The target is a DUF3088 domain-containing protein from Pseudomonadota.

Target sequence: MSLSRDTLFIIKAPFEDRALEGTWFCTSCATMEGALLANPHWANRIDVRRSEFPRPRREIINLIGEGNQSMPVLVLAGGATPPADAKEFEGRYFLDEPKPITRYLAATYGGAGPHP

Starting minibinder sequence: GSREERERFQRLLRRLEGFIREMERQEDINPRDVRKFRRFLIRARGGADSEADLRVAKRFYVKNQDKLSDDAVDAIEDLIMLLEAARRR

The predicted pose of the binder on its target:
């Protein structure tokens, strides 16, 4: 089913990892949280989903396949014009790195983009 | 550990050796990281389970887990847990 809004998946913080004792946060996801803080209007235009750390990440798998489970990830809405650096899975486009994601969001919805 | 624990550990190492080609084919994984991990697997087969060996496994996992299949990630996680358990005994 096609998404009606661009959808950003971020790992909930804090989280536990069965392989690494302690509590953690994902640094790339923290960058996205900082970008959302700087651009509060994005939360009104996109769907932000905070997901649990462990695999399988079923919601992401259902959208862009088992091979693309990294977070943060922005899955573009149906009908969006994908940027040249977007990745593709079965007709859905996505960006899976903080700078590409934040460049796209700033270009599409306005606001502050990532410092080079 | 017990004979069963050693056999389980060796089976897990063989399973991880099977994923080395997947790791080598992944364009986003630094080949140097795969070589370090492969060398670690060789040492581990010989019985090495030092704190330094555990750090190699953990660093590889942290850096590369998002670039690997669920099965490869599960195997690396299982390995780290077994090494942690062995060191706490």
């Amino acid at each position: 089913m096609s998404l009606s809004r661009d959808t950003l998946f971020i790992i909930k913080a804090p989280f536990e990892d069965r392989a690494l004792e302690g509590t953690w946060f994902c640094t790339s996801c923290a960058t996205m949280e900082g970008a959302l803080l700087a651009n509060p209007h994005w939360a009104n235009r996109i769907d932000v989903r905070r997901s649990e750390f462990p695999r399988p990440r079923r919601e992401i798998i259902n959208l862009i396949g088992e091979g693309n489970q990294s977070m943060p990830v922005l899955v573009l809405a149906g009908g969006a014009t994908p940027p040249a650096d977007a990745k593709e899975f079965e007709g859905r486009y996505f960006l899976d790195e903080p700078k590409p994601i934040t460049r796209y969001l700033a270009a599409t919805y306005g606001g502050a983009g990532p410092h080079p | 550990g017990s004979r069963e624990e050693r056999e389980r550990f060796q089976r897990l190492l063989r399973r991880l050796e099977g994923f080395i080609r997947e790791m080598e084919r992944q364009e986003d994984i630094n080949p140097r990281d795969v070589r370090k991990f492969r060398r670690f697997l060789i040492r581990a087969r010989g019985g090495a389970d030092s704190e330094a060996d555990l750090r190699v496994a953990k660093r590889f996992y942290v850096k590369n887990q998002d670039k690997l299949s669920d099965d490869a990630v599960d195997a690396i996680e299982d390995l780290i847990m077994l090494l942690e358990a062995a060191r706490r005994r």

Every structure and binding outcome described here was predicted by computation, not measured.

The first variant changed the binder's aspartate 66 to alanine and methionine 81 to aspartate, and it was a far poorer predicted binder than the starting design. Asp66, in a loop, had formed a salt bridge with the target's Arg57 and rested against its Ser70, while Met81, in helix 4, had packed against the target's Arg18. The variant could not be placed reliably on the target, so its own contacts were unknown. Alanine cannot form a salt bridge and aspartate offers little nonpolar surface, so either edit could have been responsible.

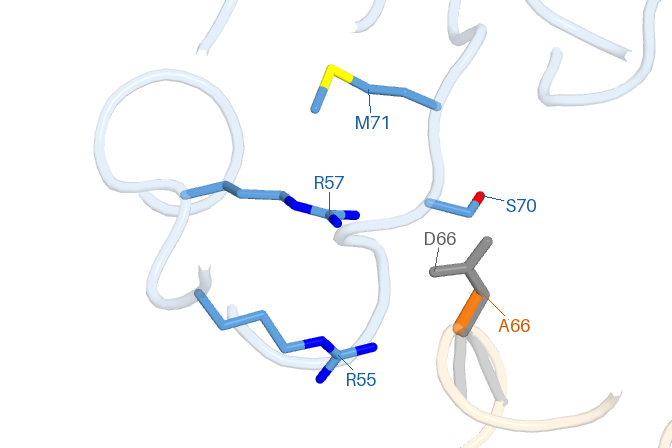
Aspartate 66 to alanine, overlaid on the earlier design's pose near the target's Arg55, Arg57, Ser70 and Met71, with the old side chain gray, the new one orange and target residues blue. These views use one predicted model apiece and draw its polar contacts as dashes; some don't hold up in repeat predictions, and the text doesn't count them.

Changing glutamate 77 to aspartate and methionine 81 to glutamate, both in helix 4, was predicted to be severely damaging. Glu77 had packed against the target's Arg18 and Ala19 and formed a salt bridge with Arg18, though it also lay near the like-charged Asp17. Again no dependable pose emerged. Both variants so far had put an acid in place of Met81, which suggested that a negative charge there could not replace packing against the arginine, although neither tested that edit alone.

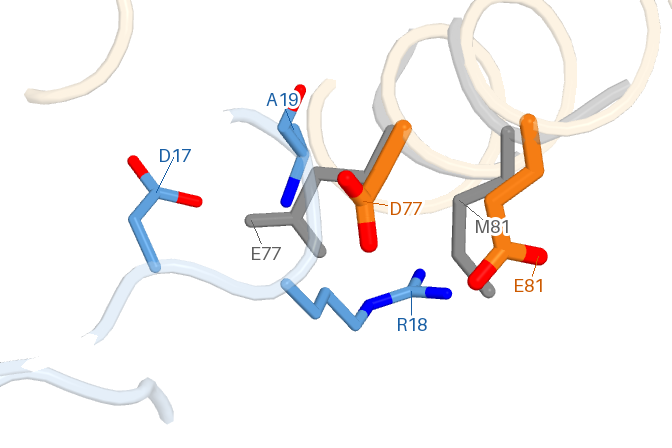
Glutamate 77 to aspartate and methionine 81 to glutamate, overlaid on the earlier design's pose beside the target's Asp17, Arg18 and Ala19.

Serine 69 to leucine, in the loop before helix 4, left predicted affinity about the same. The serine had only grazed the target's Arg55, whereas the leucine packed against the target's Glu66. The binder's Asp70 also gained packing and a backbone hydrogen bond with Glu66, but this brought two negative charges together, which may have offset the new contacts. The starting design remained the running best.

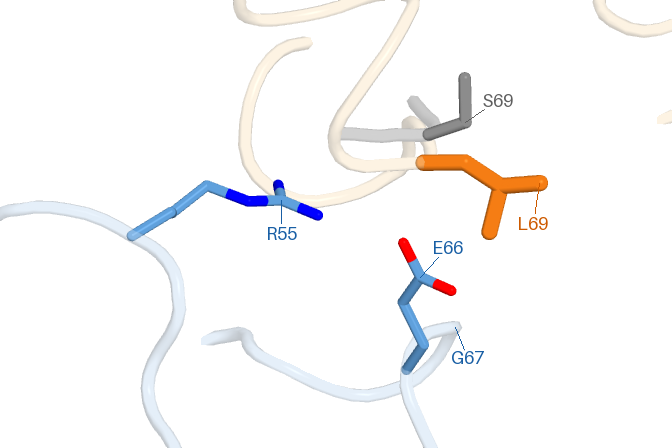
Serine 69 to leucine, with the target's Arg55, Glu66 and Gly67.

Glutamine 65 to methionine was predicted to stabilize the complex. In the same loop, Gln65 had made a backbone hydrogen bond with the target's Arg55. Methionine kept that bond and added packing against the target's Phe53. A flexible, nonpolar side chain suits an aromatic ring, and covering it probably accounted for the gain. This variant became the running best.

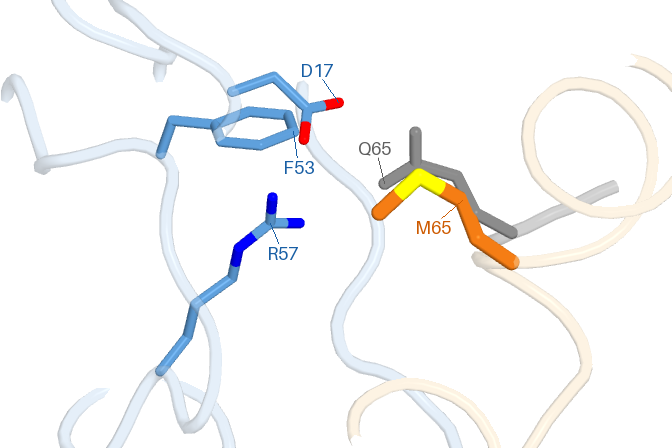
Glutamine 65 to methionine, with the target's Asp17, Phe53 and Arg57.

With glutamate 77 changed to glutamine, predicted affinity increased. The glutamine still packed against the target's Arg18 and Ala19, and it traded the salt bridge to Arg18 for a hydrogen bond. It also removed the negative charge beside the target's Asp17. Relief of that repulsion, with no loss of side-chain length, appeared to be worth more than the salt bridge. Gln77 joined Met65 in the running best.

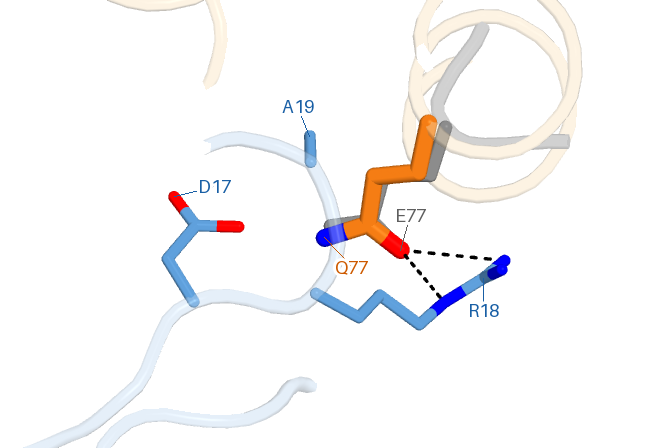
Glutamate 77 to glutamine, with the target's Asp17, Arg18 and Ala19.

Aspartate 66 to asparagine was predicted to be tolerated, with no real gain. In the running best, Asp66 no longer showed its salt bridge to the target's Arg57 and simply lay against the target's Ser70. Asparagine, of nearly the same shape, did likewise. The charge therefore seemed dispensable in this setting, and the edit was not kept.

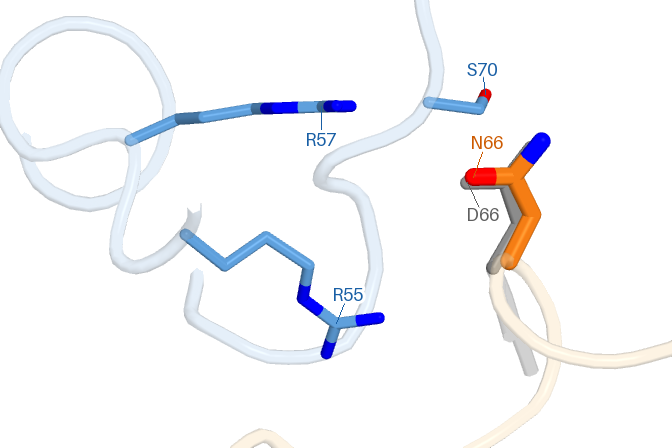
Aspartate 66 to asparagine, with the target's Arg55, Arg57 and Ser70.

The variant combining aspartate 28 to lysine with valine 73 to phenylalanine was a better predicted binder. Val73, in helix 4, had by then made only marginal contact with the target's Arg55, but the larger phenylalanine packed against both Arg55 and Phe53. Loop residue Asp28 had made no consistent contact, and the lysine just brushed the target's Gly67. Elsewhere, the binder's Gln77 gained a hydrogen bond to the target's Asp17, and the binder's Asp70 stopped packing against Arg55. An aromatic ring sits well against another ring or an arginine, making Phe73 the likelier contributor, though the edits were never separated. Both were carried into the running best.

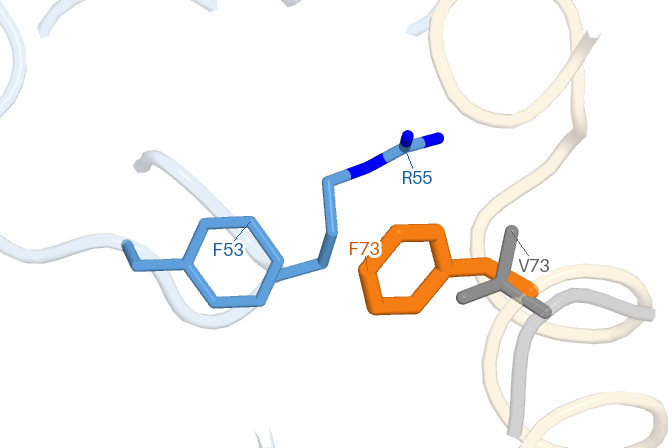
Valine 73 to phenylalanine, with the target's Phe53 and Arg55.

Glutamate 24 to glutamine in helix 1, together with glutamate 51 to glutamine in helix 3, produced a comparable predicted binder. Neither position made lasting contact with the target before or after. Removing negative charge away from the interface thus brought no evident benefit, and the running best kept both glutamates.

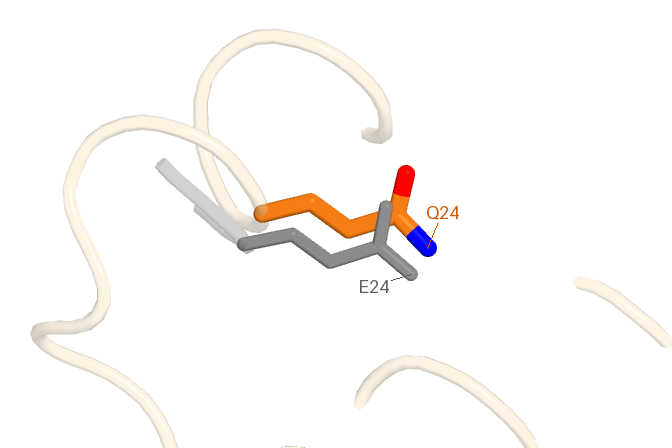
Glutamate 24 to glutamine, with no target residue close enough to be drawn.

When glutamate 84 was changed to arginine in helix 4, predicted affinity was essentially unchanged. The glutamate had not engaged the target steadily. The arginine formed hydrogen bonds to the backbone of the target's Arg18 and Ala19, and it packed against the target's Glu21 and made a salt bridge with it. These contacts did not explain the flat result, although exposed polar interactions often repay little more than the cost of displacing water and ordering a long side chain. The edit was not adopted.

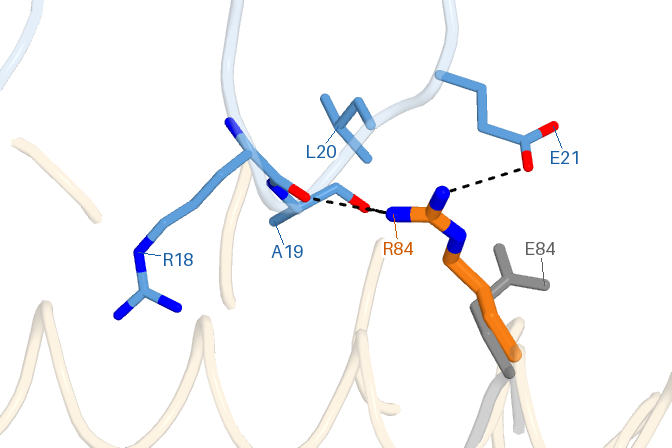
Glutamate 84 to arginine, with the target's Arg18, Ala19, Leu20 and Glu21.

Aspartate 74 to serine, also in helix 4, was predicted to be neutral. Asp74 had made a backbone hydrogen bond and a salt bridge with the target's Arg18. Serine preserved the former and replaced the latter with a hydrogen bond, so a small polar group seemed sufficient here. The running best retained Asp74.

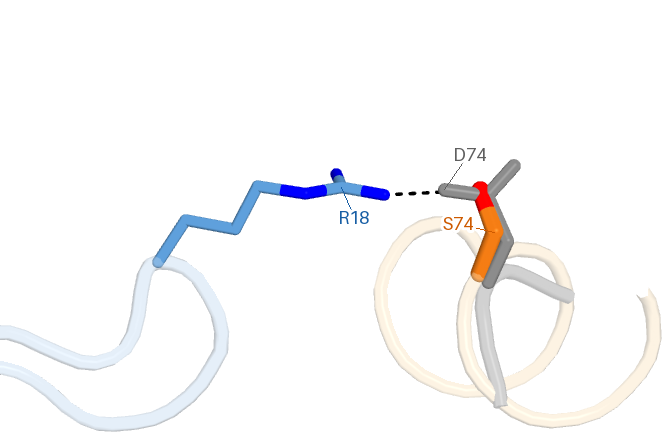
Aspartate 74 to serine, with the target's Arg18.

Methionine 65 to phenylalanine, paired with arginine 88 to methionine, was predicted to destabilize the complex greatly. Like the methionine before it, Phe65 packed against the target's Phe53 and made the backbone hydrogen bond with Arg55. At the end of helix 4, Met88 lost the salt bridge that Arg88 had formed with the target's Glu21 and found no steady contact in its place. That loss could have mattered, or the rigid ring at 65 could have fitted less well than methionine. This variant could not distinguish the two, and it was set aside.

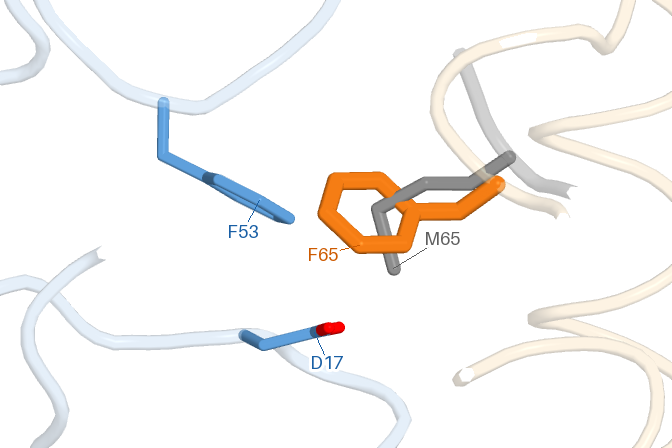
Methionine 65 to phenylalanine, with the target's Asp17 and Phe53.

A variant with glutamate 17 to leucine and glutamate 84 to arginine was about equal to the running best as a predicted binder. Binder position 17, in helix 1, had no steady contact with either side chain. Arg84 again reached the backbone of the target's Arg18 and Ala19 and paired with its Glu21, to no apparent advantage. Neither edit was kept.

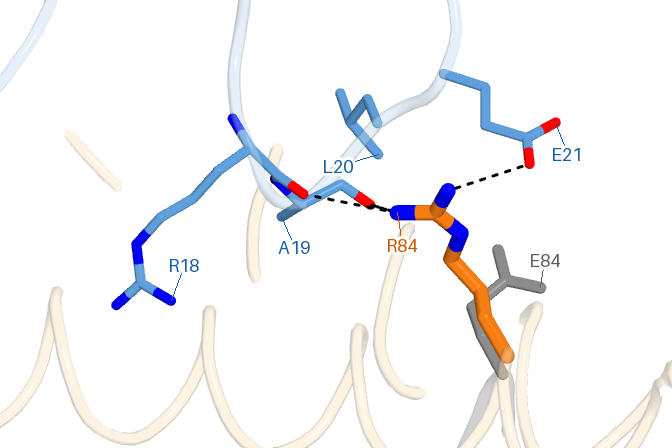
Glutamate 84 to arginine in the variant containing Leu17, with the target's Arg18, Ala19, Leu20 and Glu21.

Changing the binder's arginine 55 to glutamate had little effect on predicted affinity. This helix 3 position made no sustained contact with the target in either form, which probably explained why even a charge reversal was tolerated. The arginine stayed.

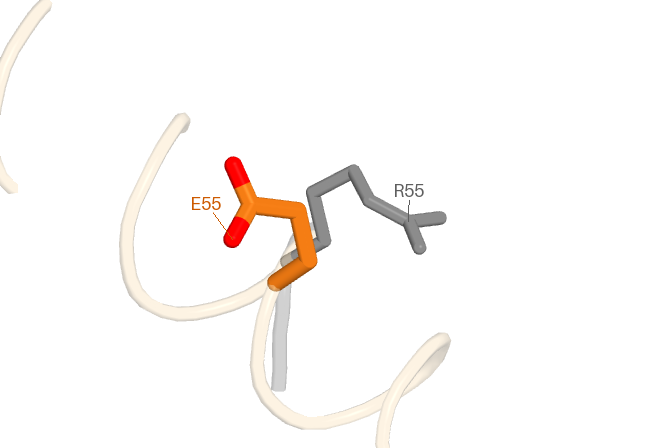
The binder's arginine 55 to glutamate, with no target residue near enough to be shown.

Proline 31 to alanine with glutamate 84 to arginine was predicted to be tolerated but no more. Position 31, in helix 2, did not engage the target as either proline or alanine. Arg84 repeated its backbone hydrogen bonds and its packing and salt bridge with the target's Glu21. Its contacts were reproducible but had never yielded a predicted gain, and the running best was unchanged.

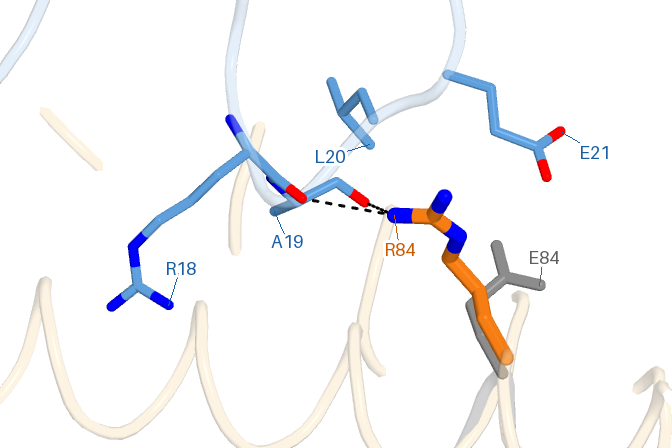
Glutamate 84 to arginine in the variant containing Ala31, with the target's Arg18, Ala19, Leu20 and Glu21.

On its own, glutamate 17 to leucine left predicted affinity much as it was. The leucine, like the glutamate, found no regular partner on the target. This made it unlikely that Leu17 had hidden a benefit from Arg84 when the two were combined. The edit was dropped.

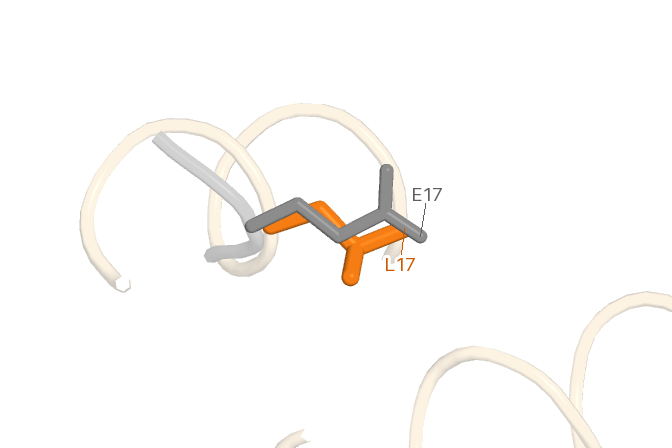
Glutamate 17 to leucine, with no target residue within drawing distance.

With lysine 58 changed to isoleucine and glutamine 77 to histidine, predicted affinity decreased sharply. Lys58, in helix 3, had packed against the target's Leu20. Gln77 had made hydrogen bonds with the target's Asp17 and Arg18 while packing against Arg18 and Ala19. No trustworthy pose was obtained for the variant. A histidine ring may have been unable to reproduce the amide's bonding geometry, or the shorter, branched isoleucine may have fitted poorly against Leu20. Neither edit was isolated, and neither was kept.

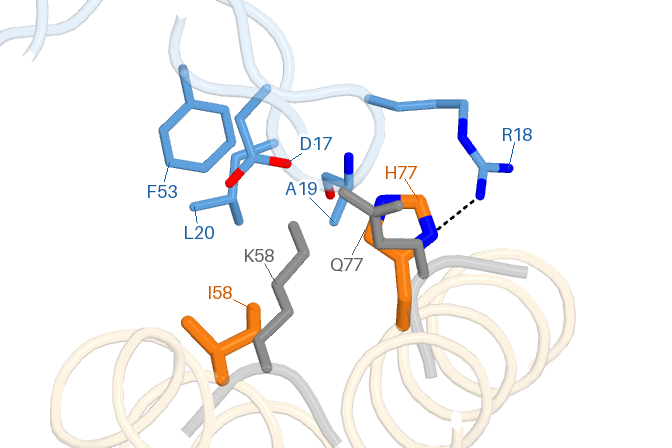
Glutamine 77 to histidine and lysine 58 to isoleucine, with the target's Asp17, Arg18, Ala19, Leu20 and Phe53.

Arginine 8 to leucine was predicted neither to stabilize nor to destabilize the complex appreciably. This helix 1 position formed no persistent contact before or after, so the added nonpolar surface apparently had nothing on the target to cover. Arg8 remained.

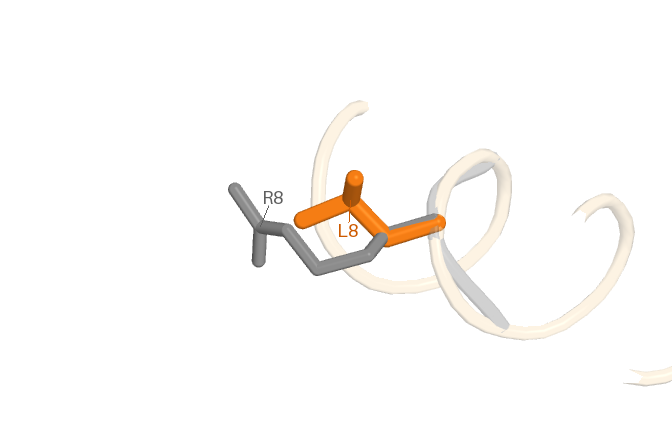
Arginine 8 to leucine, with no target residue close enough to appear.

Leucine 68 to phenylalanine gave a similar predicted binder. Both side chains left this loop residue with the same backbone hydrogen bond to the target's Arg55, and the ring added no packing against the target. The position seemed to contribute through its main chain, and the leucine was retained.

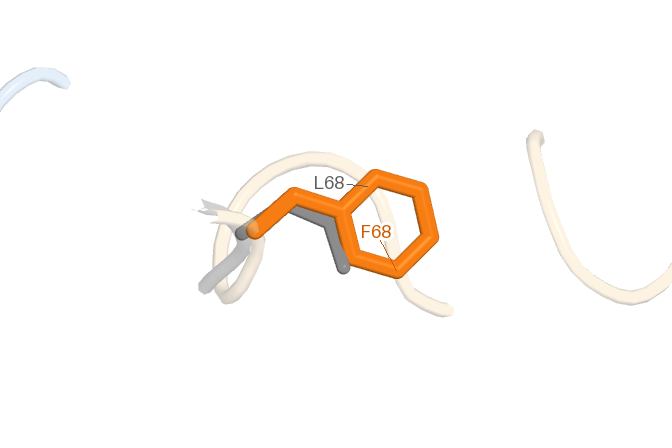
Leucine 68 to phenylalanine, with no target residue near enough to be drawn.

Arginine 88 to histidine was predicted to be tolerated, without improving on the running best. The salt bridge to the target's Glu21 disappeared, and histidine made no steady contact in its place. Since that bridge could be lost at little cost, Phe65 became the stronger suspect for the large drop seen when it was paired with Met88. This remained an inference, because neither of those edits was tested alone.

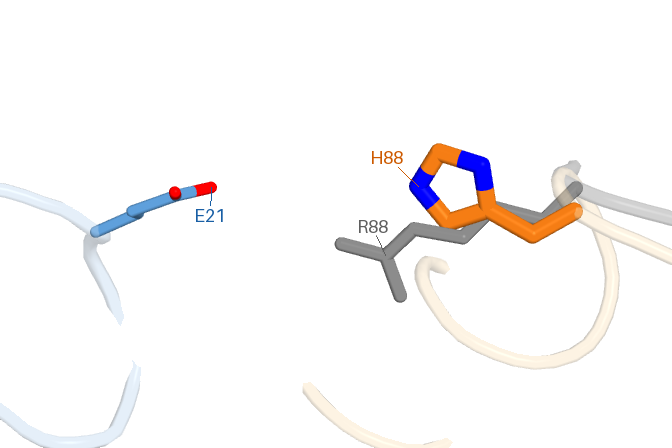
Arginine 88 to histidine, with the target's Glu21.

The best design overall carried four edits: aspartate 28 to lysine, glutamine 65 to methionine, valine 73 to phenylalanine and glutamate 77 to glutamine. It was a far better predicted binder than the starting design, and its interface was modelled with confidence.

Final sequence: GSREERERFQRLLRRLEGFIREMERQEKINPRDVRKFRRFLIRARGGADSEADLRVAKRFYVKNMDKLSDDAFDAIQDLIMLLEAARRR

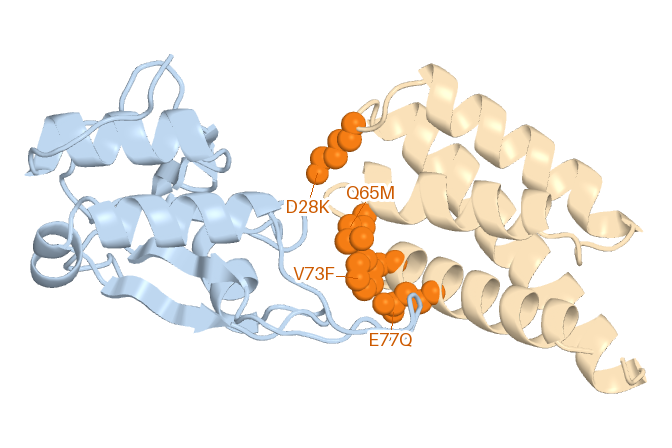
The whole final complex, with the target pale blue, the binder pale orange and the side chains that differ from the start as orange spheres.

The predictions favored a binder that engaged two loop patches on the target. At Phe53 and Arg55, they favored nonpolar packing from a flexible methionine at binder position 65 and, with less certain credit, an aromatic ring at 73. Backbone hydrogen bonds from positions 65 and 68 and a salt bridge from Asp70 also held the target's Arg55. Along the target's Asp17 to Leu20, they favored a neutral amide at 77, able to bond with both the acid and the neighboring arginine. The binder's Lys58, Tyr61, Ile80 and Met81 supplied packing around it, while Asp74 and Asp78 paired with Arg18. Tyr61, Asp70, Asp78 and Ile80 were never edited, so their importance was untested.

The predictions disfavored a negative charge at 77, beside the target's Asp17. Acids at 81, alanine at 66, phenylalanine at 65, methionine at 88, aspartate or histidine at 77 and isoleucine at 58 all warranted caution, though each appeared only within a damaging pair of edits. Neutral polar residues sufficed at 66 and 74, and neither adding a salt bridge to the target's Glu21 nor editing only positions away from the interface brought a predicted gain.